# Substitutions in a nanobody against an Oxalicibacterium adhesin

The target was an adhesin from Oxalicibacterium, possibly a single domain of it.

Target sequence: MFKYLMAIPASLALLATMPAQASDITVICNVQQTTDGKPQASFKRRYEIDLEPRYFKTSVDTGKGFLGEQEGFPQDINASRIVFVDDGEIMQYYDRSNGEYFYQDVSANIEATGTCTEKTAAPKPDAVKPLPARE

Starting nanobody, numbered sequentially rather than by an antibody scheme: QVQLVESGGGLVQAGGSLRLSCAASGSTFGIYLSGWYRQAPGKQRELVAAIASNGGTNYADSVKGRFTLSRDNAKNTVYLQMNSLKPEDTAVYYCNVKDRYDYWGQGTQVTVSS

Structure prediction before any mutation:
């Protein structure tokens, strides 16, 4: 009986209802990059971040929508910053206290800065799980 | 929906090893993060280890170097190899996977005697 509710064929509305990735934080940054000191075309970078366990996805939009999705684990999350990479050659972070994005690759002579907008999602609902022991 | 079946827990002496398994079934296509949490009596549930779709791993500091998380994609199964076990590792271990939702296994008891 209830299987008919899953078969509702509002196909155009179903495209609008593609599953949203329920991350804790979504960040979209307007990024300006320089390579060898020369300005490059600006682009947008999106992060979808879970705080516990820490995890992120990131993609870029150069005019054709967000593409090139990559994932990883932030190296550190502290009071102001989500540090994606800090290995002495590459530094990449988002600062929640001021909305700023920073990226540097020393060996490639690349630097990027950006201003970001953050949206905090409602807590993700858990799937049905066994009840805790009630004894 | 995703169903999780855990196995491999038990009683072991300090310094010993155990290997936990978590097999996922059902609608597993959207899973992007899999791992293990643990909860000792009277304590909050804590992350032990997580593995992402690209094979990257994240470990709690208390288990780094002793525990190894791996995945068999053909079997939709993640494994937690636990070496050099300590009494502090005594807990119920829960498998967790994430897609749009969090899914949890029923838990498997690990007891490390001194």
């Amino acid at each position: 009986m209830f299987k008919y509710l899953m078969a509702i064929p509002a196909s155009l509305a179903l495209l609008a209802t593609m599953p949203a990735q329920a991350s804790d934080i979504t960040v979209i940054c307007n990024v300006q990059q320089t390579t060898d000191g020369k300005p490059q075309a600006s682009f947008k970078r999106r992060y979808e971040i879970d705080l516990e366990p820490r995890y992120f996805k990131t993609s870029v939009d150069t005019g054709k929508g967000f593409l090139g999705e990559q994932e990883g684990f932030p190296q550190d999350i502290n009071a102001s910053r989500i540090v994606f990479v800090d290995d002495g050659e590459i530094m990449q972070y988002y600062d929640r206290s001021n909305g700023e994005y920073f990226y540097q690759d020393v060996s490639a002579n690349i630097e990027a800065t950006g201003t970001c907008t953050e949206k905090t999602a409602a807590p993700k609902p858990d799937a049905v799980k066994p009840l805790p022991a009630r004894e | 929906q995703v169903q999780l079946v855990e196995s491999g827990g038990g009683l072991v002496q300090a310094g010993g090893s155990l290997r936990l398994s978590c097999a996922a079934s059902g609608s597993t296509f959207g899973i992007y993060l899999s791992g293990w949490y643990r909860q000792a009596p009277g304590k909050q549930r804590e992350l032990v280890a997580a593995i992402a779709s690209n094979g990257g791993t994240n470990y709690a500091d208390s288990v780094k170097g002793r525990f190894t998380l791996s995945r068999d994609n053909a079997k939709n199964t993640v494994y937690l190899q636990m070496n050099s076990l300590k009494p502090e590792d005594t807990a119920v271990y829960y498998c967790n996977v994430k897609d749009r939702y969090d899914y949890w296994g029923q838990g498997t008891q690990v007891t490390v005697s001194s």

All structures and changes in binding were computational predictions, and none was confirmed by measurement.

## Tyr32Ser and Ile51Tyr

Computed against the parent sequence, Tyr32Ser with Ile51Tyr was strongly negative for binding. In the parent, Tyr32 of CDR1 lay against target Gln21 and Tyr55 and hydrogen-bonded to Asp50 and Lys124, while Ile51 of CDR2 only grazed target Phe73. The mutant could not be placed reliably. Serine was probably too short to replace tyrosine, although the larger side chain at 51 may also have contributed.

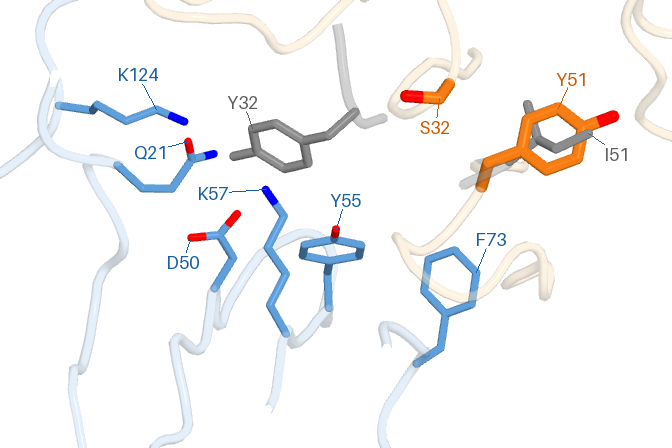
Tyr32Ser and Ile51Tyr overlaid on the parent pose near target Asp50, Tyr55, Phe73 and Lys124, with old side chains gray, new ones orange and target residues blue. The close-ups each come from a single predicted structure, whose polar contacts are dashed; the description keeps to bonds found in a majority of the models.

## Tyr32Arg and Tyr101Lys

The calculation for Tyr32Arg with Tyr101Lys gave much weaker binding. No dependable pose emerged. The pair removed both the ring at 32 and the CDR3 ring that rested on target Pro125. Both replacements were positively charged and might have been repelled by target Lys124, but their effects could not be separated.

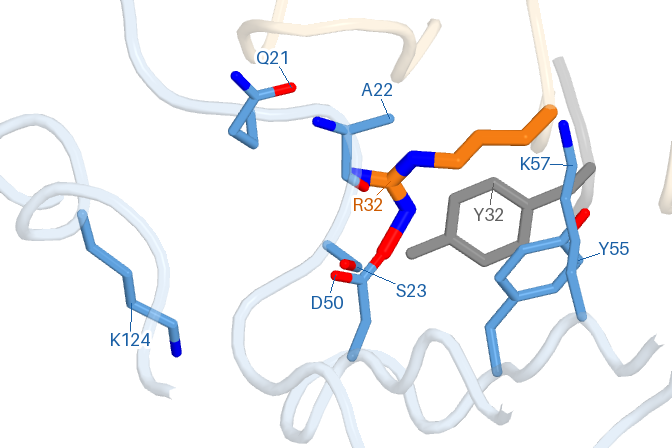
Tyr32Arg near target Gln21, Asp50, Tyr55 and Lys124.

## Ala52Leu

The predicted affinity of Ala52Leu was far lower than that of the parent sequence. The methyl group of Ala52, in CDR2, had sat against target Phe73, whereas leucine yielded no credible complex. Leucine ordinarily suits an aromatic neighbor, so lack of room was the likely problem.

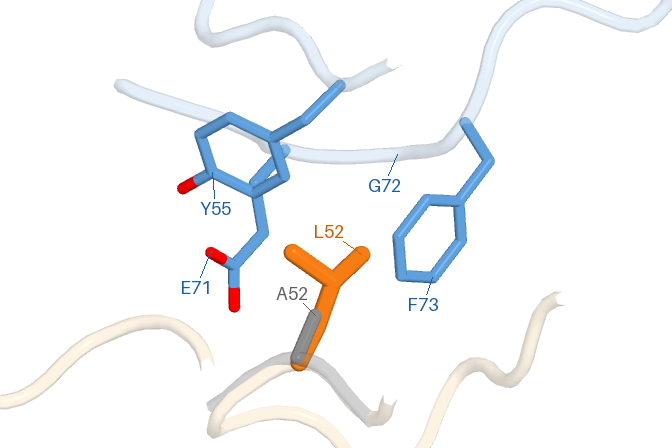
Ala52Leu overlaid on the parent pose beside target Tyr55, Glu71, Gly72 and Phe73.

## Leu33Thr and Tyr103Phe

Leu33Thr with Tyr103Phe was judged a heavy loss for predicted binding. Leu33 of CDR1 had contacted target Tyr55 and Phe73, and Tyr103 of CDR3 had contacted Ala127; the mutant's position was uncertain. The shorter, more polar threonine seemed the likelier cause, since phenylalanine preserved the ring, but neither was tested alone.

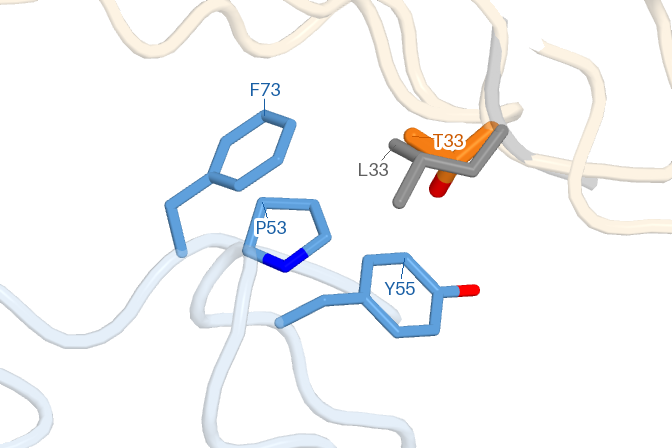
Leu33Thr overlaid on the parent pose near target Pro53, Tyr55 and Phe73.

## Ser53Arg and Gly56Leu

When modelled, Ser53Arg with Gly56Leu proved beneficial. Both lay in CDR2. Arg53 kept the backbone hydrogen bond that serine had made to target Glu71, while Leu56 settled against Phe73, which glycine had scarcely reached. Added hydrophobic contact was a plausible explanation, although the pose also shifted and neither substitution was isolated. This mutant became the parent sequence.

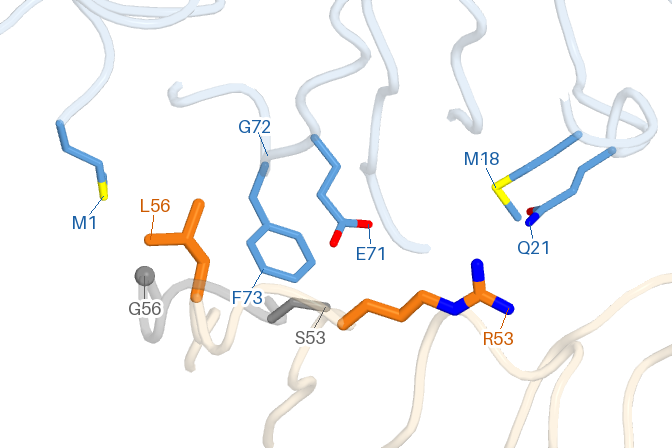
Ser53Arg and Gly56Leu with target Glu71, Gly72 and Phe73.

## Asn58Leu

In the computed comparison with the new parent, Asn58Leu was strongly positive for binding. Asn58 of CDR2 had contacted target Phe73, and leucine contacted both Phe73 and Arg54. A nonpolar side chain presumably suited the ring and the aliphatic stem of the arginine better than an amide did. The gain came despite a lost contact between framework Tyr37 and target Pro53, and Leu58 was carried forward.

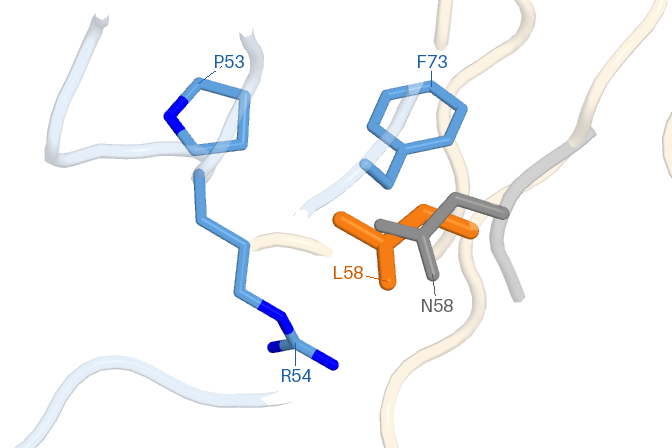
Asn58Leu beside target Pro53, Arg54 and Phe73.

## Arg53Pro

Much weaker binding was computed for Arg53Pro. Proline removed a positive charge near target Lys57 and still touched Glu71, but, lacking an amide hydrogen, it lost the backbone hydrogen bond that serine and arginine had both made. Binder Tyr32 also lost its hold on target Asp50, Tyr55 and Lys124, suggesting that the disturbance spread beyond CDR2.

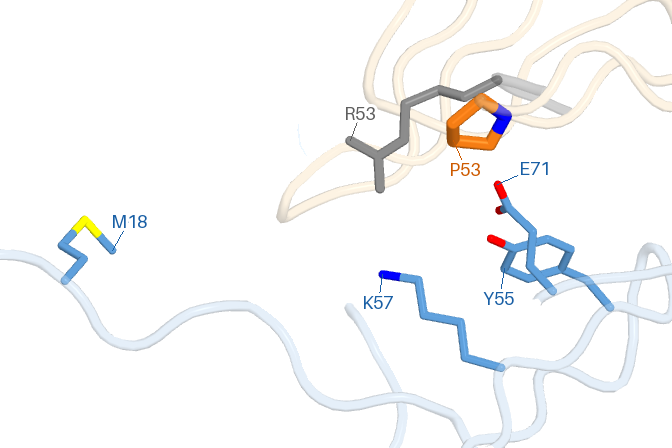
Arg53Pro near target Tyr55, Lys57 and Glu71.

## Leu58Phe and Asp99Tyr

With Leu58Phe and Asp99Tyr, the predicted affinity fell far below the parent's. Leu58 had fitted against target Arg54 and Phe73, and the backbone of Asp99, in CDR3, had hydrogen-bonded to Lys124. No trustworthy pose was obtained for the mutant. Either new ring might have been too bulky.

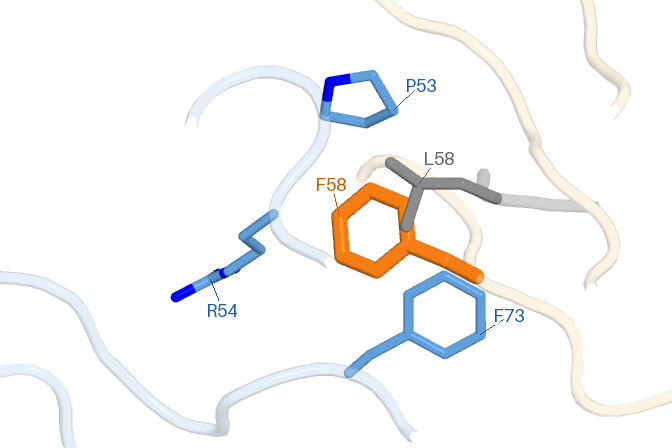
Leu58Phe with target Pro53, Arg54 and Phe73.

## Tyr101Met

Tyr101Met could be called neutral for predicted binding. Tyrosine had lain along target Pro125 and Ala127, whereas methionine only brushed Pro125. The ring's contacts therefore appeared to contribute little. The parent sequence was retained.

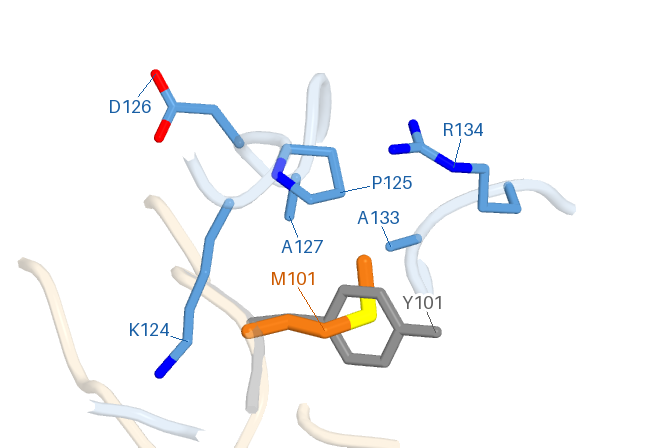
Tyr101Met beside target Lys124, Pro125, Asp126 and Ala127.

## Asn54Ser and Leu58Asn

The mutant carrying Asn54Ser and Leu58Asn was modelled as highly detrimental. Ser54 of CDR2 stayed hydrogen-bonded to target Glu71, though it lost asparagine's bond to that residue's backbone. Asn58 kept contact with target Phe73 but not Arg54. The pose shifted, and binder Arg53 lost its bond to Glu71. Reversing the favorable Asn58Leu probably explained much of the decline, leaving the effect of Ser54 unresolved.

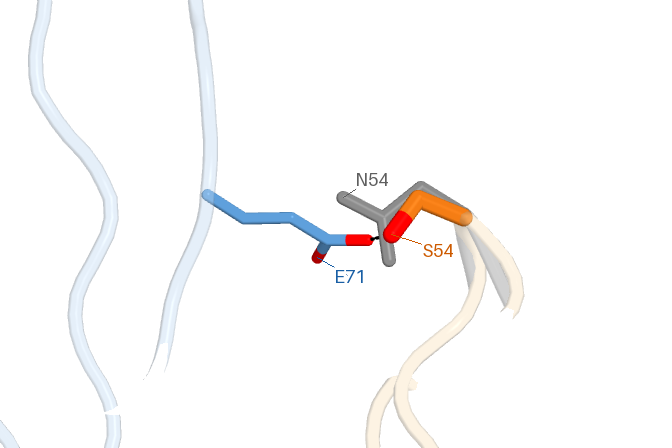
Asn54Ser beside target Glu71.

## Ile51Leu and Arg100Asp

Relative to the parent sequence, Ile51Leu with Arg100Asp was computed to leave binding about level. Residue 51 still only skimmed target Phe73. In CDR3, Asp100, like arginine, made glancing contact with target Ala20, Lys124 and Pro125, and now also with Ala22. Framework Tyr37 gained a hydrogen bond to target Glu52, without net benefit. Both positions seemed peripheral, and neither substitution was kept.

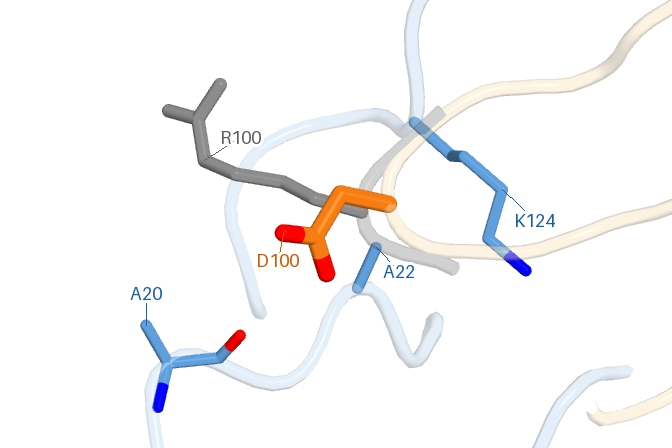
Arg100Asp near target Ala20, Ala22 and Lys124.

## Ala52Lys

For Ala52Lys, the computed binding was far weaker. Alanine's contact with target Phe73 gave way to no well-defined complex. Lysine differed from leucine in charge but shared its excess size, which again suggested a confined site.

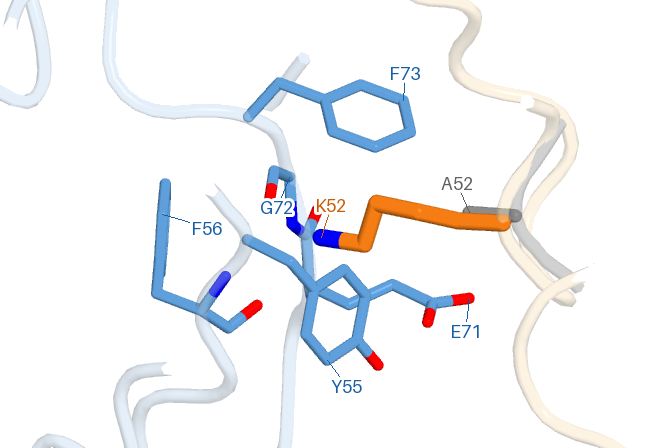
Ala52Lys overlaid on the parent pose near target Tyr55, Glu71, Gly72 and Phe73.

## Asp102Asn

The predicted affinity of Asp102Asn was higher than that of the parent sequence. Asp102 of CDR3 had formed a backbone-to-backbone hydrogen bond with target Ala127, but sat close to the like-charged Asp126. Asparagine kept that bond, added another with Pro125, hydrogen-bonded to the backbone of Lys124 and nestled against Lys124 and Asp126. Exchanging the carboxylate for an amide probably relieved repulsion while supplying a hydrogen-bond donor of similar size. This mutant became the parent sequence.

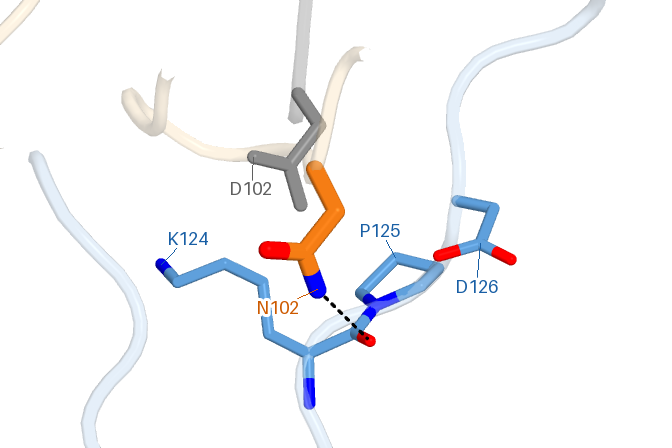
Asp102Asn with target Lys124, Pro125 and Asp126.

## Gly30Ser and Ala52Met

Gly30Ser with Ala52Met amounted to a major setback for predicted binding. Residue 30, in CDR1, made no consistent target contact in either form. Methionine reached beyond target Phe73 to Tyr55, Glu71 and Gly72, but binder Asn54 lost its close fit against Glu71 and its bond to that residue's backbone, and Tyr101 lost contact with target Asp126. Although not isolated here, Met52 matched the pattern of larger side chains faring poorly at this position.

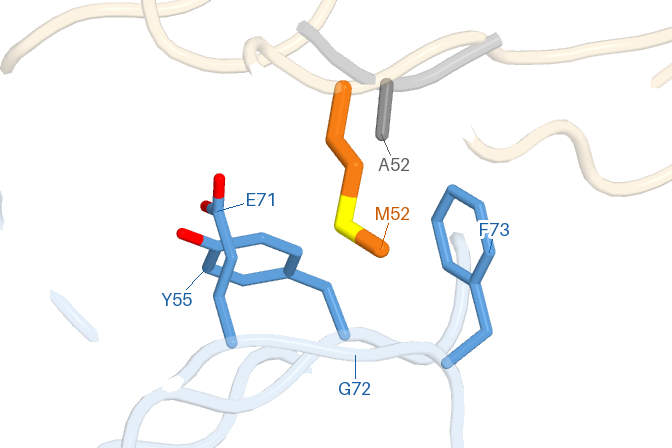
Ala52Met among target Tyr55, Glu71, Gly72 and Phe73.

## Ala50Tyr

Modelling found Ala50Tyr severely detrimental. Ala50 of CDR2 had made only slight contact with target Phe73, whereas tyrosine leaned on Pro53. Binder Tyr37 and Lys98 gained hydrogen bonds to target Glu52, but Tyr32 lost Asp50, Tyr55 and Lys124. As with Arg53Pro, the new contacts apparently could not compensate for displacing Tyr32.

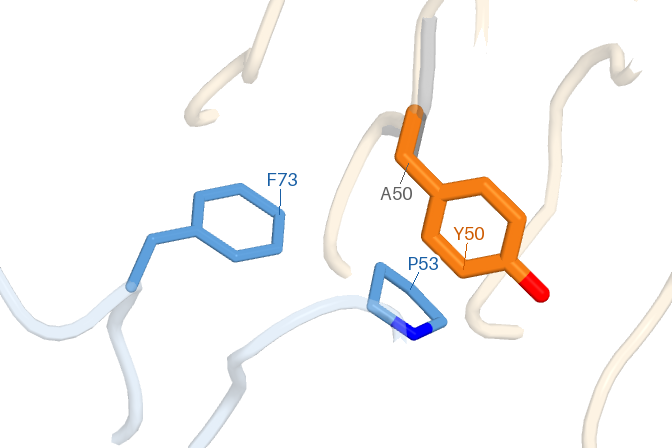
Ala50Tyr near target Pro53 and Phe73, with the parent overlaid on the mutant pose.

## Ile51Lys

Computed against the parent sequence, Ile51Lys was essentially flat for binding. Neither side chain made steady contact with the target, which probably explained why a charge was tolerated. Isoleucine was retained.

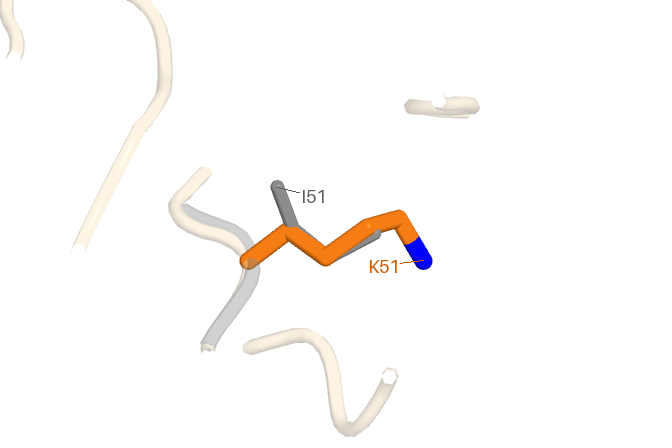
Ile51Lys with the parent overlaid on the mutant pose and no target residue near enough to be drawn.

## The resulting design

The best design overall carried Ser53Arg, Gly56Leu, Asn58Leu and Asp102Asn. It was predicted to bind far better than the starting nanobody, through a confidently modelled interface.

Final sequence: QVQLVESGGGLVQAGGSLRLSCAASGSTFGIYLSGWYRQAPGKQRELVAAIARNGLTLYADSVKGRFTLSRDNAKNTVYLQMNSLKPEDTAVYYCNVKDRYNYWGQGTQVTVSS

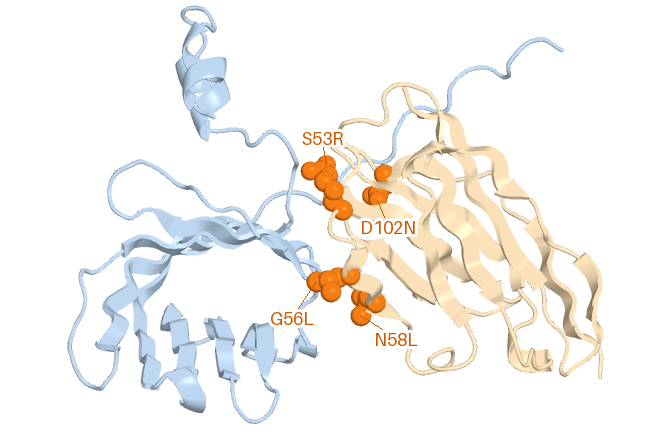
The final complex, with the target pale blue, the binder pale orange and the substituted side chains as orange spheres.

## What the predictions favored

The predictions favored nonpolar side chains of the right size around target Phe73: leucine at binder positions 33, 56 and 58, with a small alanine at 52. Leu58 gave the clearest single gain. They also favored Tyr32, which bridged target Asp50 and Lys124 while resting on Tyr55; every mutant that replaced or dislodged it fared much worse. Target Glu71 was best met by Asn54 and a residue at 53 capable of a backbone hydrogen bond. Along target Lys124 to Ala127, CDR3 did best with a neutral amide at 102.

The changes to avoid were added bulk at 50 or 52, proline at 53, a return to asparagine at 58 and a negative charge beside target Asp126. Positions 51, 100 and 101 accepted some substitutions without predicted gain. New contacts did not help when they came at the expense of those made by Tyr32 or Asn54.